Designing a minibinder against a bacterial 8-oxo-dGTP diphosphatase

The target is a bacterial 8-oxo-dGTP diphosphatase with the sequence: MNEHPEPLECVAALVVKDGTLLAEERKLTKKVMPGAIALPGGHVERGEKAEDAIRRELQEELGIVPIHLEYICTLLHRAQEFRKLHYFAVTRWKGSIGNHEAASLRWLPMTESRRLDLDVDRLAVSEYCRIYRDM

The starting design is a 92-residue minibinder: MRRVEVRLDDYEDPRYLRFVVDPDDVDDFIYFIANIAENMILKIRDRNDDPNTVYVRIYFDEDVSPEEQRRILERLLSRLRERYGLPFPPAR

Here is the predicted structure of the unmutated complex.
């Protein structure tokens, strides 16, 4: 019968402030890319829409509620895991950013996006710049 | 039902390899491609895409060498020809 493994559906966000984006250092206890510098995000839960998933993840991980949430792109990537990733940009939010899940948080200049360890995250930043910024 | 069309406008730059895929066939096409090689990223939608047309674009992970990119591309085109009957585009 059908032999197609379903990808793990994920969401991630570019939280953008003053030409920078928020990056997290993943905890060493994470199964996927422990210690990696990555964009905030997580898995889409069963029955959950991608937009609802990213809102939930931002609240849980950072303590913020997006005011402006814009879709960027959807990527499919097969490496250690097979993942389907929906990327969103957040340029305005309510609340103060806190660190509730990551080993650390930092603001990276957009021009230093190569410091993100995941190829999918770097591509998403490039797509954000192409779609939403004239540069 | 539409066929898969391969557009190889820039064969030497895999990030521009683009497929026009019938919406009804997208999942099968995506899984077929994903089974050919690891360390490829397929962009299957962006904010500006026409909702009635699916473009699938291929990007390689940064640690994939140009030689390995070429091998993956050759395998991809061979498998696409086998599965869909797509012609290999003529050399320019």
């Amino acid at each position: 019968m059908n032999e197609h493994p379903e990808p793990l559906e994920c969401v991630a966000a570019l939280v953008v402030k003053d030409g920078t984006l928020l990056a997290e250092e993943r905890k060493l206890t994470k199964k996927v890319m422990p210690g990696a510098i990555a964009l905030p995000g997580g898995h889409v839960e069963r029955g959950e829409k991608a937009e609802d998933a990213i809102r939930r993840e931002l609240q849980e991980e950072l303590g913020i509620v997006p005011i402006h949430l814009e879709y960027i792109c959807t990527l499919l990537h097969r490496a250690q895991e097979f993942r389907k990733l929906h990327y969103f940009a957040v340029t305005r939010w309510k609340g103060s950013i806190g660190n509730h899940e990551a080993a650390s948080l930092r603001w990276l200049p957009m021009t230093e996006s190569r410091r993100l360890d995941l190829d999918v995250d770097r591509l998403a930043v490039s797509e954000y710049c192409r779609i939403y910024r004239d540069m | 039902m539409r066929r898969v069309e391969v557009r190889l406008d820039d064969y030497e730059d895999p990030r521009y390899l683009r497929f026009v895929v019938d919406p009804d066939d997208v999942d099968d096409f995506i899984y077929f491609i994903a089974n050919i090689a690891e360390n490829m990223i397929l962009k299957i939608r962006d904010r500006n895409d026409d909702p009635n047309t699916v473009y699938v674009r291929i990007y390689f992970d940064e640690d994939v060498s140009p030689e390995e990119q070429r091998r993956i591309l050759e395998r991809l085109l061979s498998r696409l020809r086998e599965r869909y009957g797509l012609p290999f585009p003529p050399a320019r």

The site centers on the target strand from Glu70 to Arg78, which pairs with the binder's third strand. On one side, the binder's first helix meets target Phe82 and the N-terminal loop. On the other lie the target's helical residues from Asp119 to Tyr132.

All structures and outcomes here are computed, not measured. Each mutant makes one swap in the working design, the best so far, and is compared with it.

1. The glutamate 62 to serine mutant is predicted to engage the target more strongly than the starting design. Glutamate in this binder loop forms a salt bridge with target Arg122 but sits near the like charge of target Asp119. Serine keeps the backbone hydrogen bond to Asp119 and adds side-chain hydrogen bonds to both residues. A small neutral group probably suits this mixture of charges. The swap is kept.

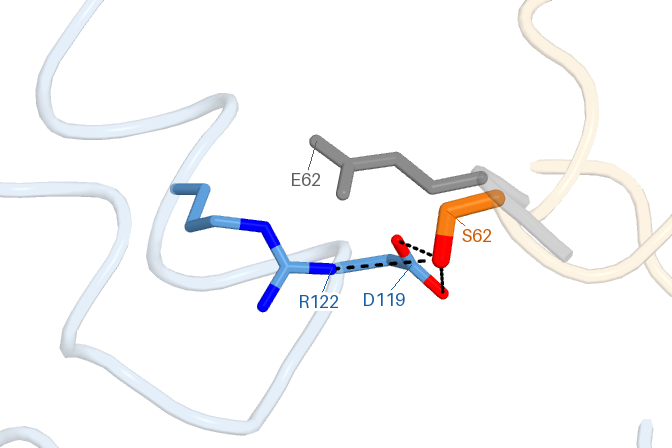
Glutamate 62 to serine, with the old side chain gray, the new one orange, and target Asp119 and Arg122 blue. These views use one predicted model apiece and draw its polar contacts as dashes; the text goes by what most predictions agree on, which may be fewer bonds.

2. With isoleucine 30 changed to leucine, the mutant outperforms the working design in the model. Isoleucine, in the first helix, packs against target Leu76, whereas leucine only grazes it. However, binder Tyr31 and Ile44 now pack against Leu76, so the benefit may come from letting neighbors settle there. This swap is also kept.

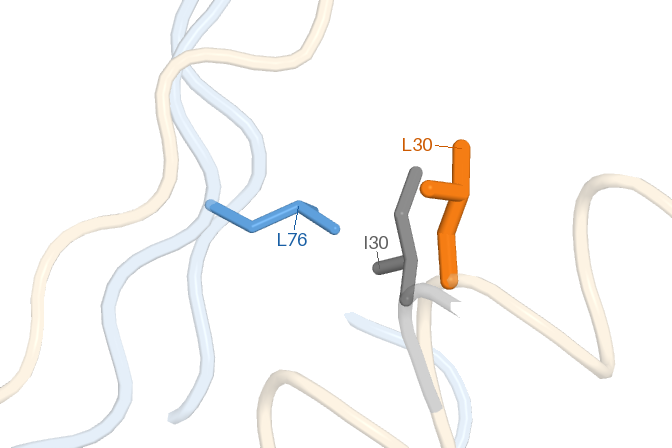
Isoleucine 30 to leucine, beside target Leu76.

3. Should the binder carry the methionine 40 to leucine swap, its predicted affinity falls. Both residues, on the third strand, only brush target Leu76, His77 and Arg78. Binder Ile44 loses its packing on Leu76, which suggests an indirect effect. Methionine stays.

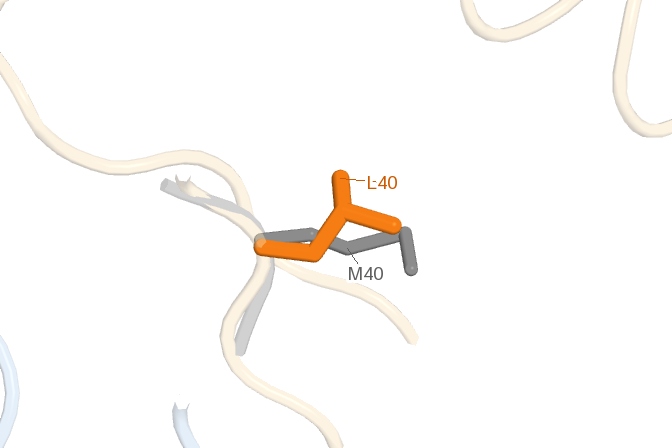
Methionine 40 to leucine, with no target residue near enough to be drawn.

4. The phenylalanine 32 to leucine swap badly hurts predicted binding. The ring extends from the first helix to rest against target His4, while leucine makes no lasting contact. It probably lacks the reach and flat surface to meet the histidine. Phenylalanine stays.

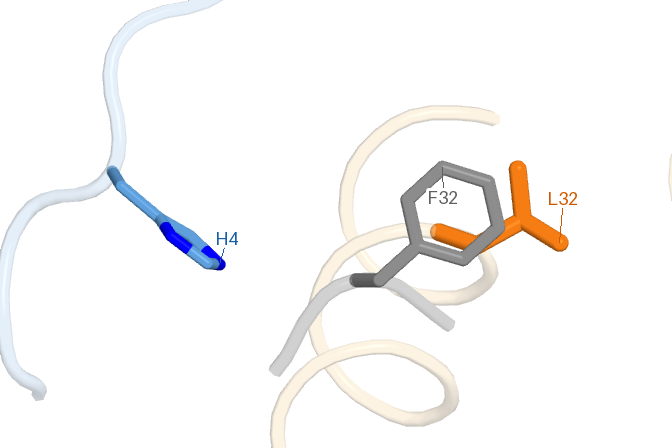
Phenylalanine 32 to leucine, near target His4.

5. Per the model, lysine 43 to proline probably lowers affinity sharply. From the third strand, lysine lies against target Cys73, Leu75 and Glu127 and forms a salt bridge with Glu127. Proline retains only the Leu75 contact, and binder Arg45 loses its backbone hydrogen bond to target Thr74. Proline likely both removes a useful charge and distorts the strand pairing. The swap is dropped.

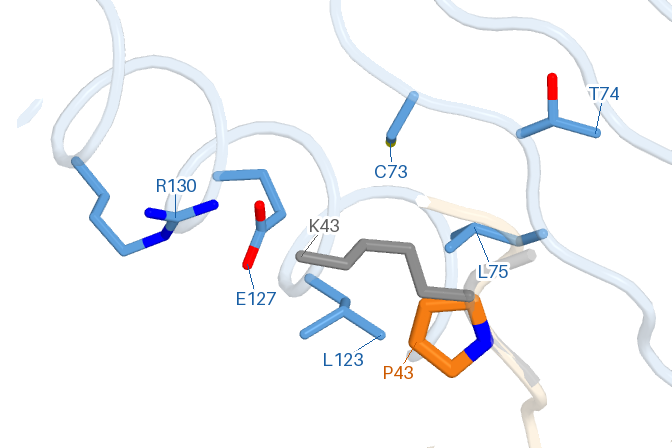
Lysine 43 to proline, among target Cys73, Thr74, Leu75, Leu123, Glu127 and Arg130.

6. The arginine 45 to leucine mutant is predicted to engage the target about as strongly as the working design. Arginine, on the same strand, packs against target Tyr71 and makes the backbone bond to Thr74. Leucine holds neither contact, and its neighbors lose packing on target Cys73 and Thr74. The contacts do not explain why these losses are tolerated. Arginine stays.

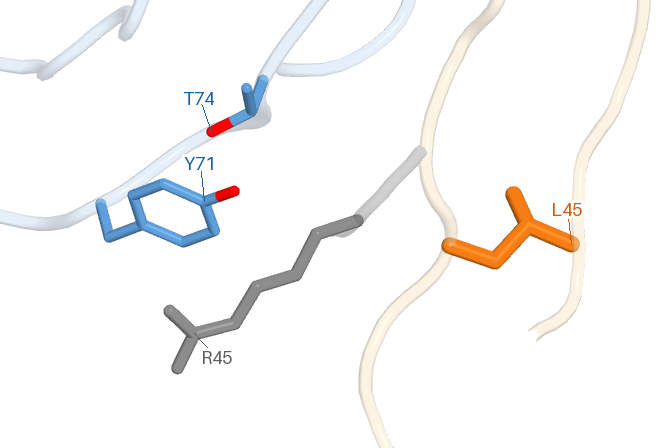
Arginine 45 to leucine, near target Tyr71 and Thr74.

7. With alanine 34 changed to asparagine, the mutant underperforms the working design in the model. Alanine, in the first helix, fits against target Leu76 and Phe82. Asparagine touches only Phe82, and binder Tyr31 and Ile44 also lose Leu76. A larger, polar side chain seems to disturb this hydrophobic cluster. Alanine stays.

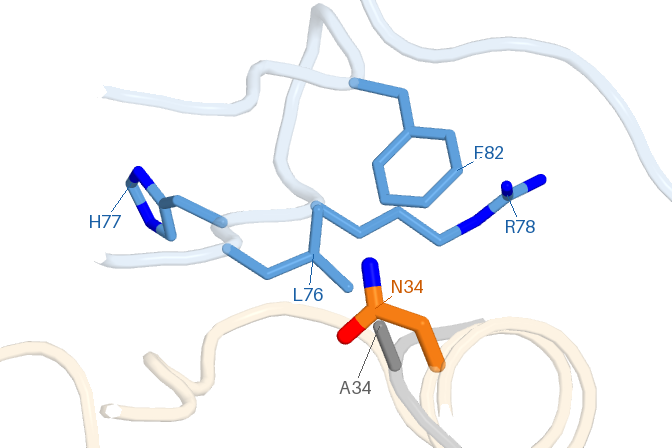
Alanine 34 to asparagine, beside target Leu76, His77, Arg78 and Phe82.

8. If the binder takes the glutamate 38 to asparagine swap, its predicted affinity rises. In the working design, this loop glutamate only skims target Arg78 and Ala79, despite a charge that could attract arginine. The shorter asparagine makes a hydrogen bond to Arg78, so placement appears to matter more than charge here. The swap joins the working design.

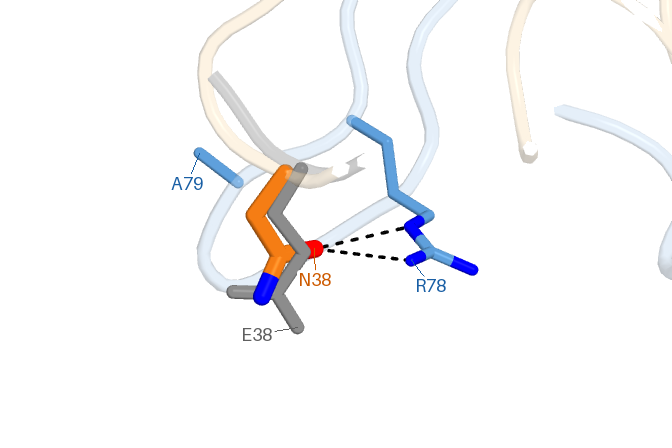
Glutamate 38 to asparagine, next to target Arg78 and Ala79.

9. The asparagine 35 to tryptophan swap hurts predicted binding. Asparagine, in the first helix, packs against target Arg78 and Phe82 and hydrogen bonds to Arg78 through both backbone and side chain. Tryptophan adds packing on target His4 and Pro5, and new polar contacts form elsewhere, but the side-chain bond to Arg78 disappears. So does binder Arg45's backbone bond to target Thr74, suggesting that the bulky ring shifts the binder. Asparagine stays.

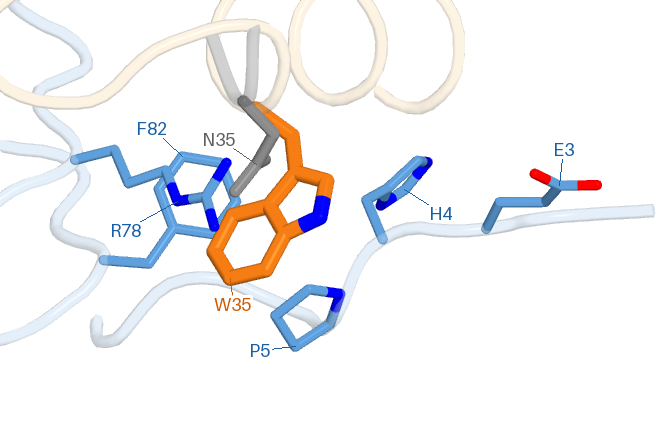
Asparagine 35 to tryptophan, with target Glu3, His4, Pro5, Arg78 and Phe82.

10. According to the model, aspartate 61 to leucine probably lowers affinity a great deal. This loop aspartate hydrogen bonds to target His77 and packs against His77 and Asp119. Leucine keeps the packing and removes the like charge near Asp119, but cannot make the hydrogen bond. Binder Tyr31 and Ala34 also lose target Leu76. The position appears to need a polar group, and aspartate stays.

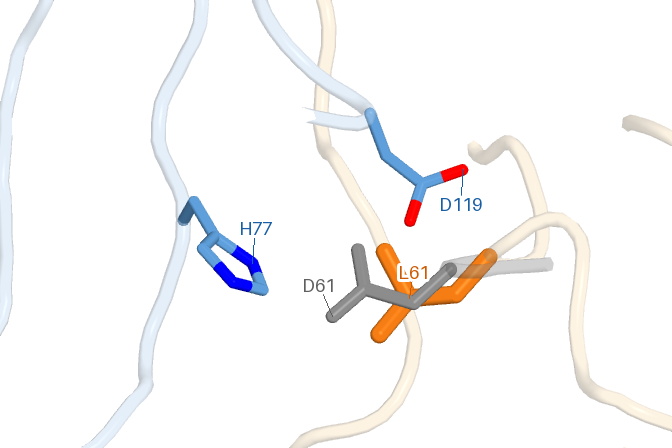
Aspartate 61 to leucine, beside target His77 and Asp119.

11. The arginine 45 to valine mutant is predicted to engage the target less strongly than the working design. Like leucine before it, valine loses target Tyr71 and the backbone bond to Thr74, while binder Lys43 and Asp46 lose target Cys73. These shared losses cannot explain why valine fares worse, though its short, branched shape may contribute. The swap is dropped.

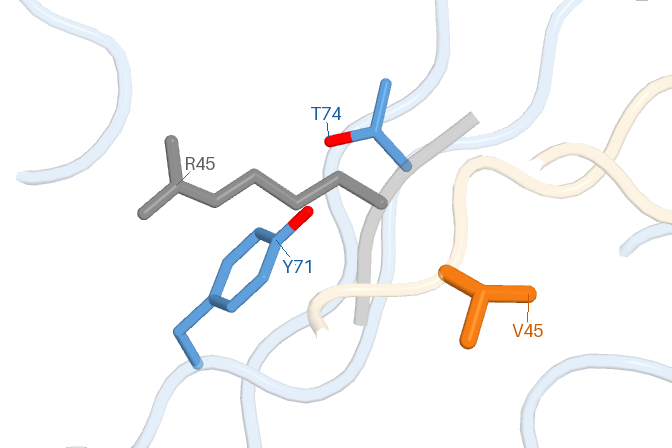
Arginine 45 to valine, near target Tyr71 and Thr74.

12. With alanine 37 changed to tyrosine, the mutant falls far behind the working design in the model. This loop alanine makes only glancing contact with target Arg78, and tyrosine finds no stable partner. The contacts do not account for so large a drop, although the loop may have little room for a ring. Alanine stays.

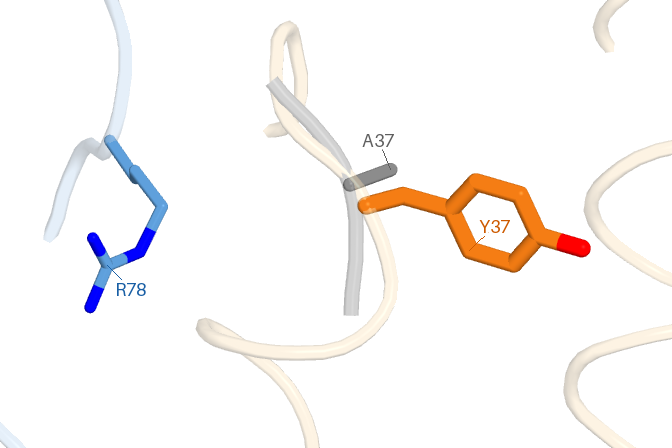
Alanine 37 to tyrosine, near target Arg78.

13. Should the binder carry the aspartate 61 to asparagine swap, its predicted affinity falls. Asparagine preserves the hydrogen bond to target His77 and the packing on Asp119, but no longer packs against His77. The drop is smaller than with leucine, consistent with the hydrogen bond being useful. Since both neutral replacements do worse, the carboxylate itself probably helps, despite the nearby Asp119. Aspartate stays.

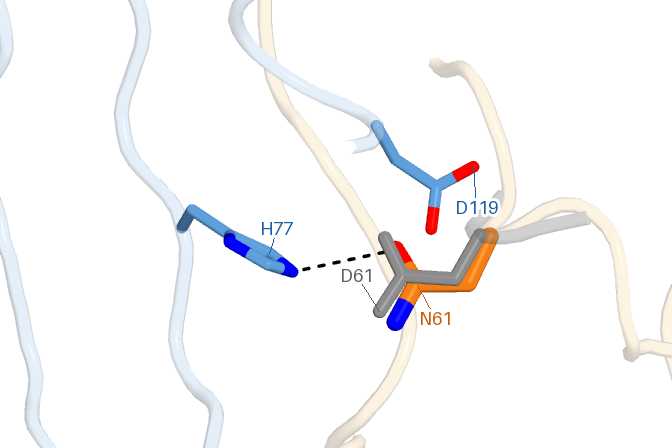
Aspartate 61 to asparagine, beside target His77 and Asp119.

14. The isoleucine 44 to serine swap severely hurts predicted binding. Isoleucine, on the third strand, packs against target Thr74 and Leu76. Serine keeps the backbone hydrogen bond to Thr74 but loses both packing contacts, and binder Arg47 loses its salt bridge to target Glu70. Strand pairing apparently needs hydrophobic bulk to support it. Isoleucine stays.

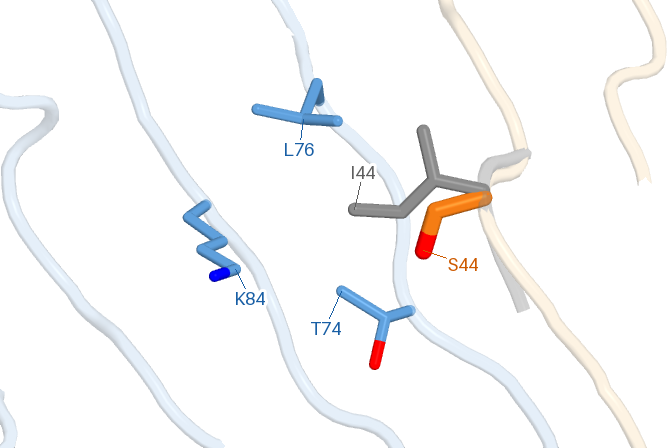
Isoleucine 44 to serine, with target Thr74, Leu76 and Lys84.

15. Per the model, lysine 43 to glutamate probably lowers affinity. Glutamate still lies against target Leu75 and Glu127, but loses Cys73 and replaces the salt bridge with a pairing of like charges. Binder Arg45 again loses its backbone bond to target Thr74. Together with the proline mutant, this suggests that a positive charge suits the position, even with target Arg130 close by. Lysine stays.

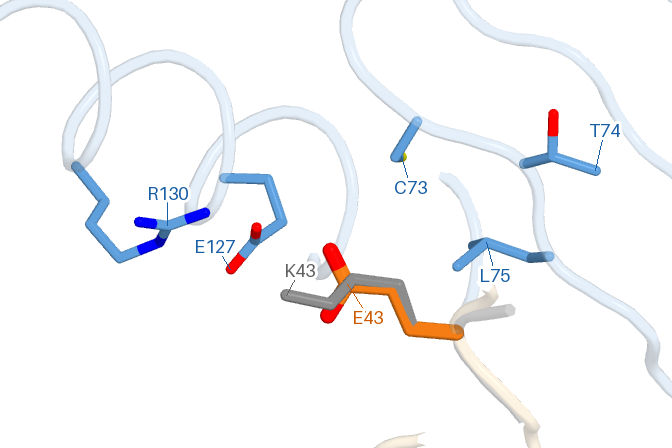
Lysine 43 to glutamate, among target Cys73, Thr74, Leu75, Glu127 and Arg130.

16. The tyrosine 31 to arginine mutant is predicted to engage the target far less strongly than the working design. Tyrosine, in the first helix, packs against target Pro7, Leu76 and Phe82. Arginine trades all of this for a salt bridge with target Glu6, and binder Asn35 loses Phe82. An ion pair seems poor compensation for a ring on this hydrophobic patch. Tyrosine stays.

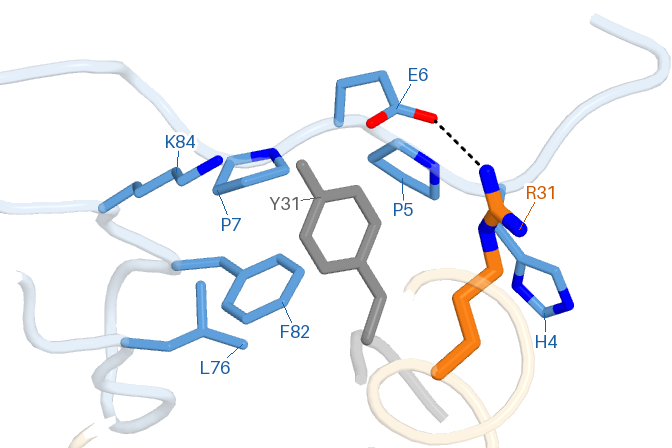
Tyrosine 31 to arginine, with nearby target residues including Glu6, Pro7, Leu76 and Phe82.

17. With aspartate 46 changed to proline, the mutant underperforms the working design in the model. Aspartate, at the end of the third strand, packs against target Cys73 and Ile131 and forms a salt bridge with Arg130. Proline merely brushes target Tyr71, and binder residues 43 to 45 each lose a packing contact. The missing charge and the constrained backbone may both contribute. Aspartate stays.

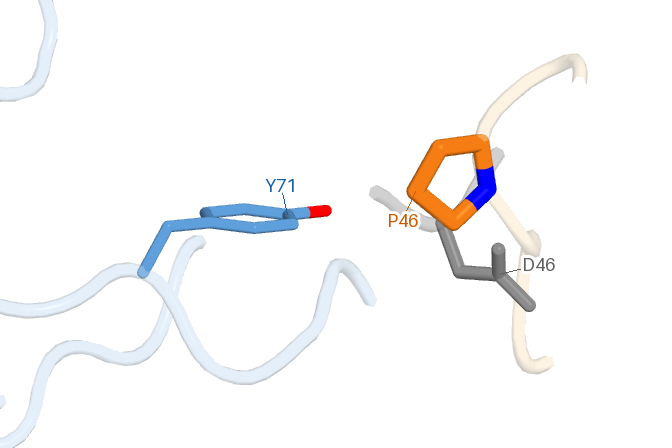
Aspartate 46 to proline, near target Tyr71, with the old binder superimposed on the new pose.

The best design combines glutamate 62 to serine, isoleucine 30 to leucine and glutamate 38 to asparagine. It is predicted to bind far better than the starting design, with a confidently modelled interface.

Its sequence is: MRRVEVRLDDYEDPRYLRFVVDPDDVDDFLYFIANIANNMILKIRDRNDDPNTVYVRIYFDSDVSPEEQRRILERLLSRLRERYGLPFPPAR

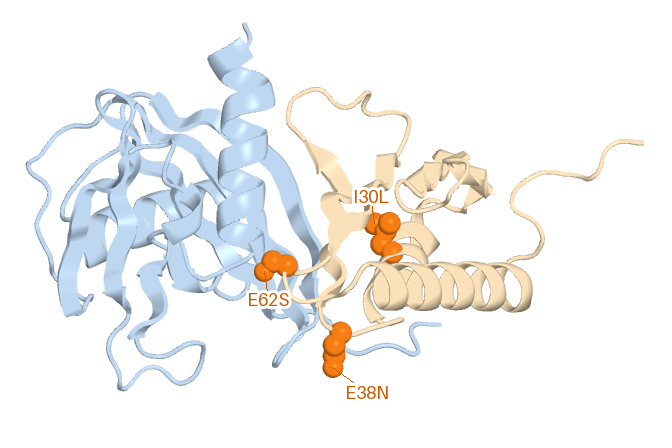
The final complex, with the target pale blue, the binder pale orange and the side chains that differ from the start as orange spheres.

The predictions favor a binder strand paired with the target's backbone at Ile72, Thr74, Leu76 and Arg78. Beside that pairing, target Leu76 and Phe82 are best covered by binder side chains that pack well: aromatic Tyr31, small Ala34 and hydrophobic Ile44, with Leu30 nearby and Phe32 reaching target His4.

Around this core, the predictions favor well-placed polar groups. Binder Asn35 and Asn38 hydrogen bond to target Arg78, binder Asp61 to target His77, and binder Ser62 to target Asp119. Binder Lys43 and Asp46 complement the charges of target Glu127 and Arg130, respectively.

They disfavor proline at binder positions 43 and 46, polar replacements in the hydrophobic cluster, large rings at 35 and 37, and loss of the charge at 43 or 61. Position 45 tolerates leucine but not valine, and position 40 prefers methionine to leucine despite hardly meeting the target.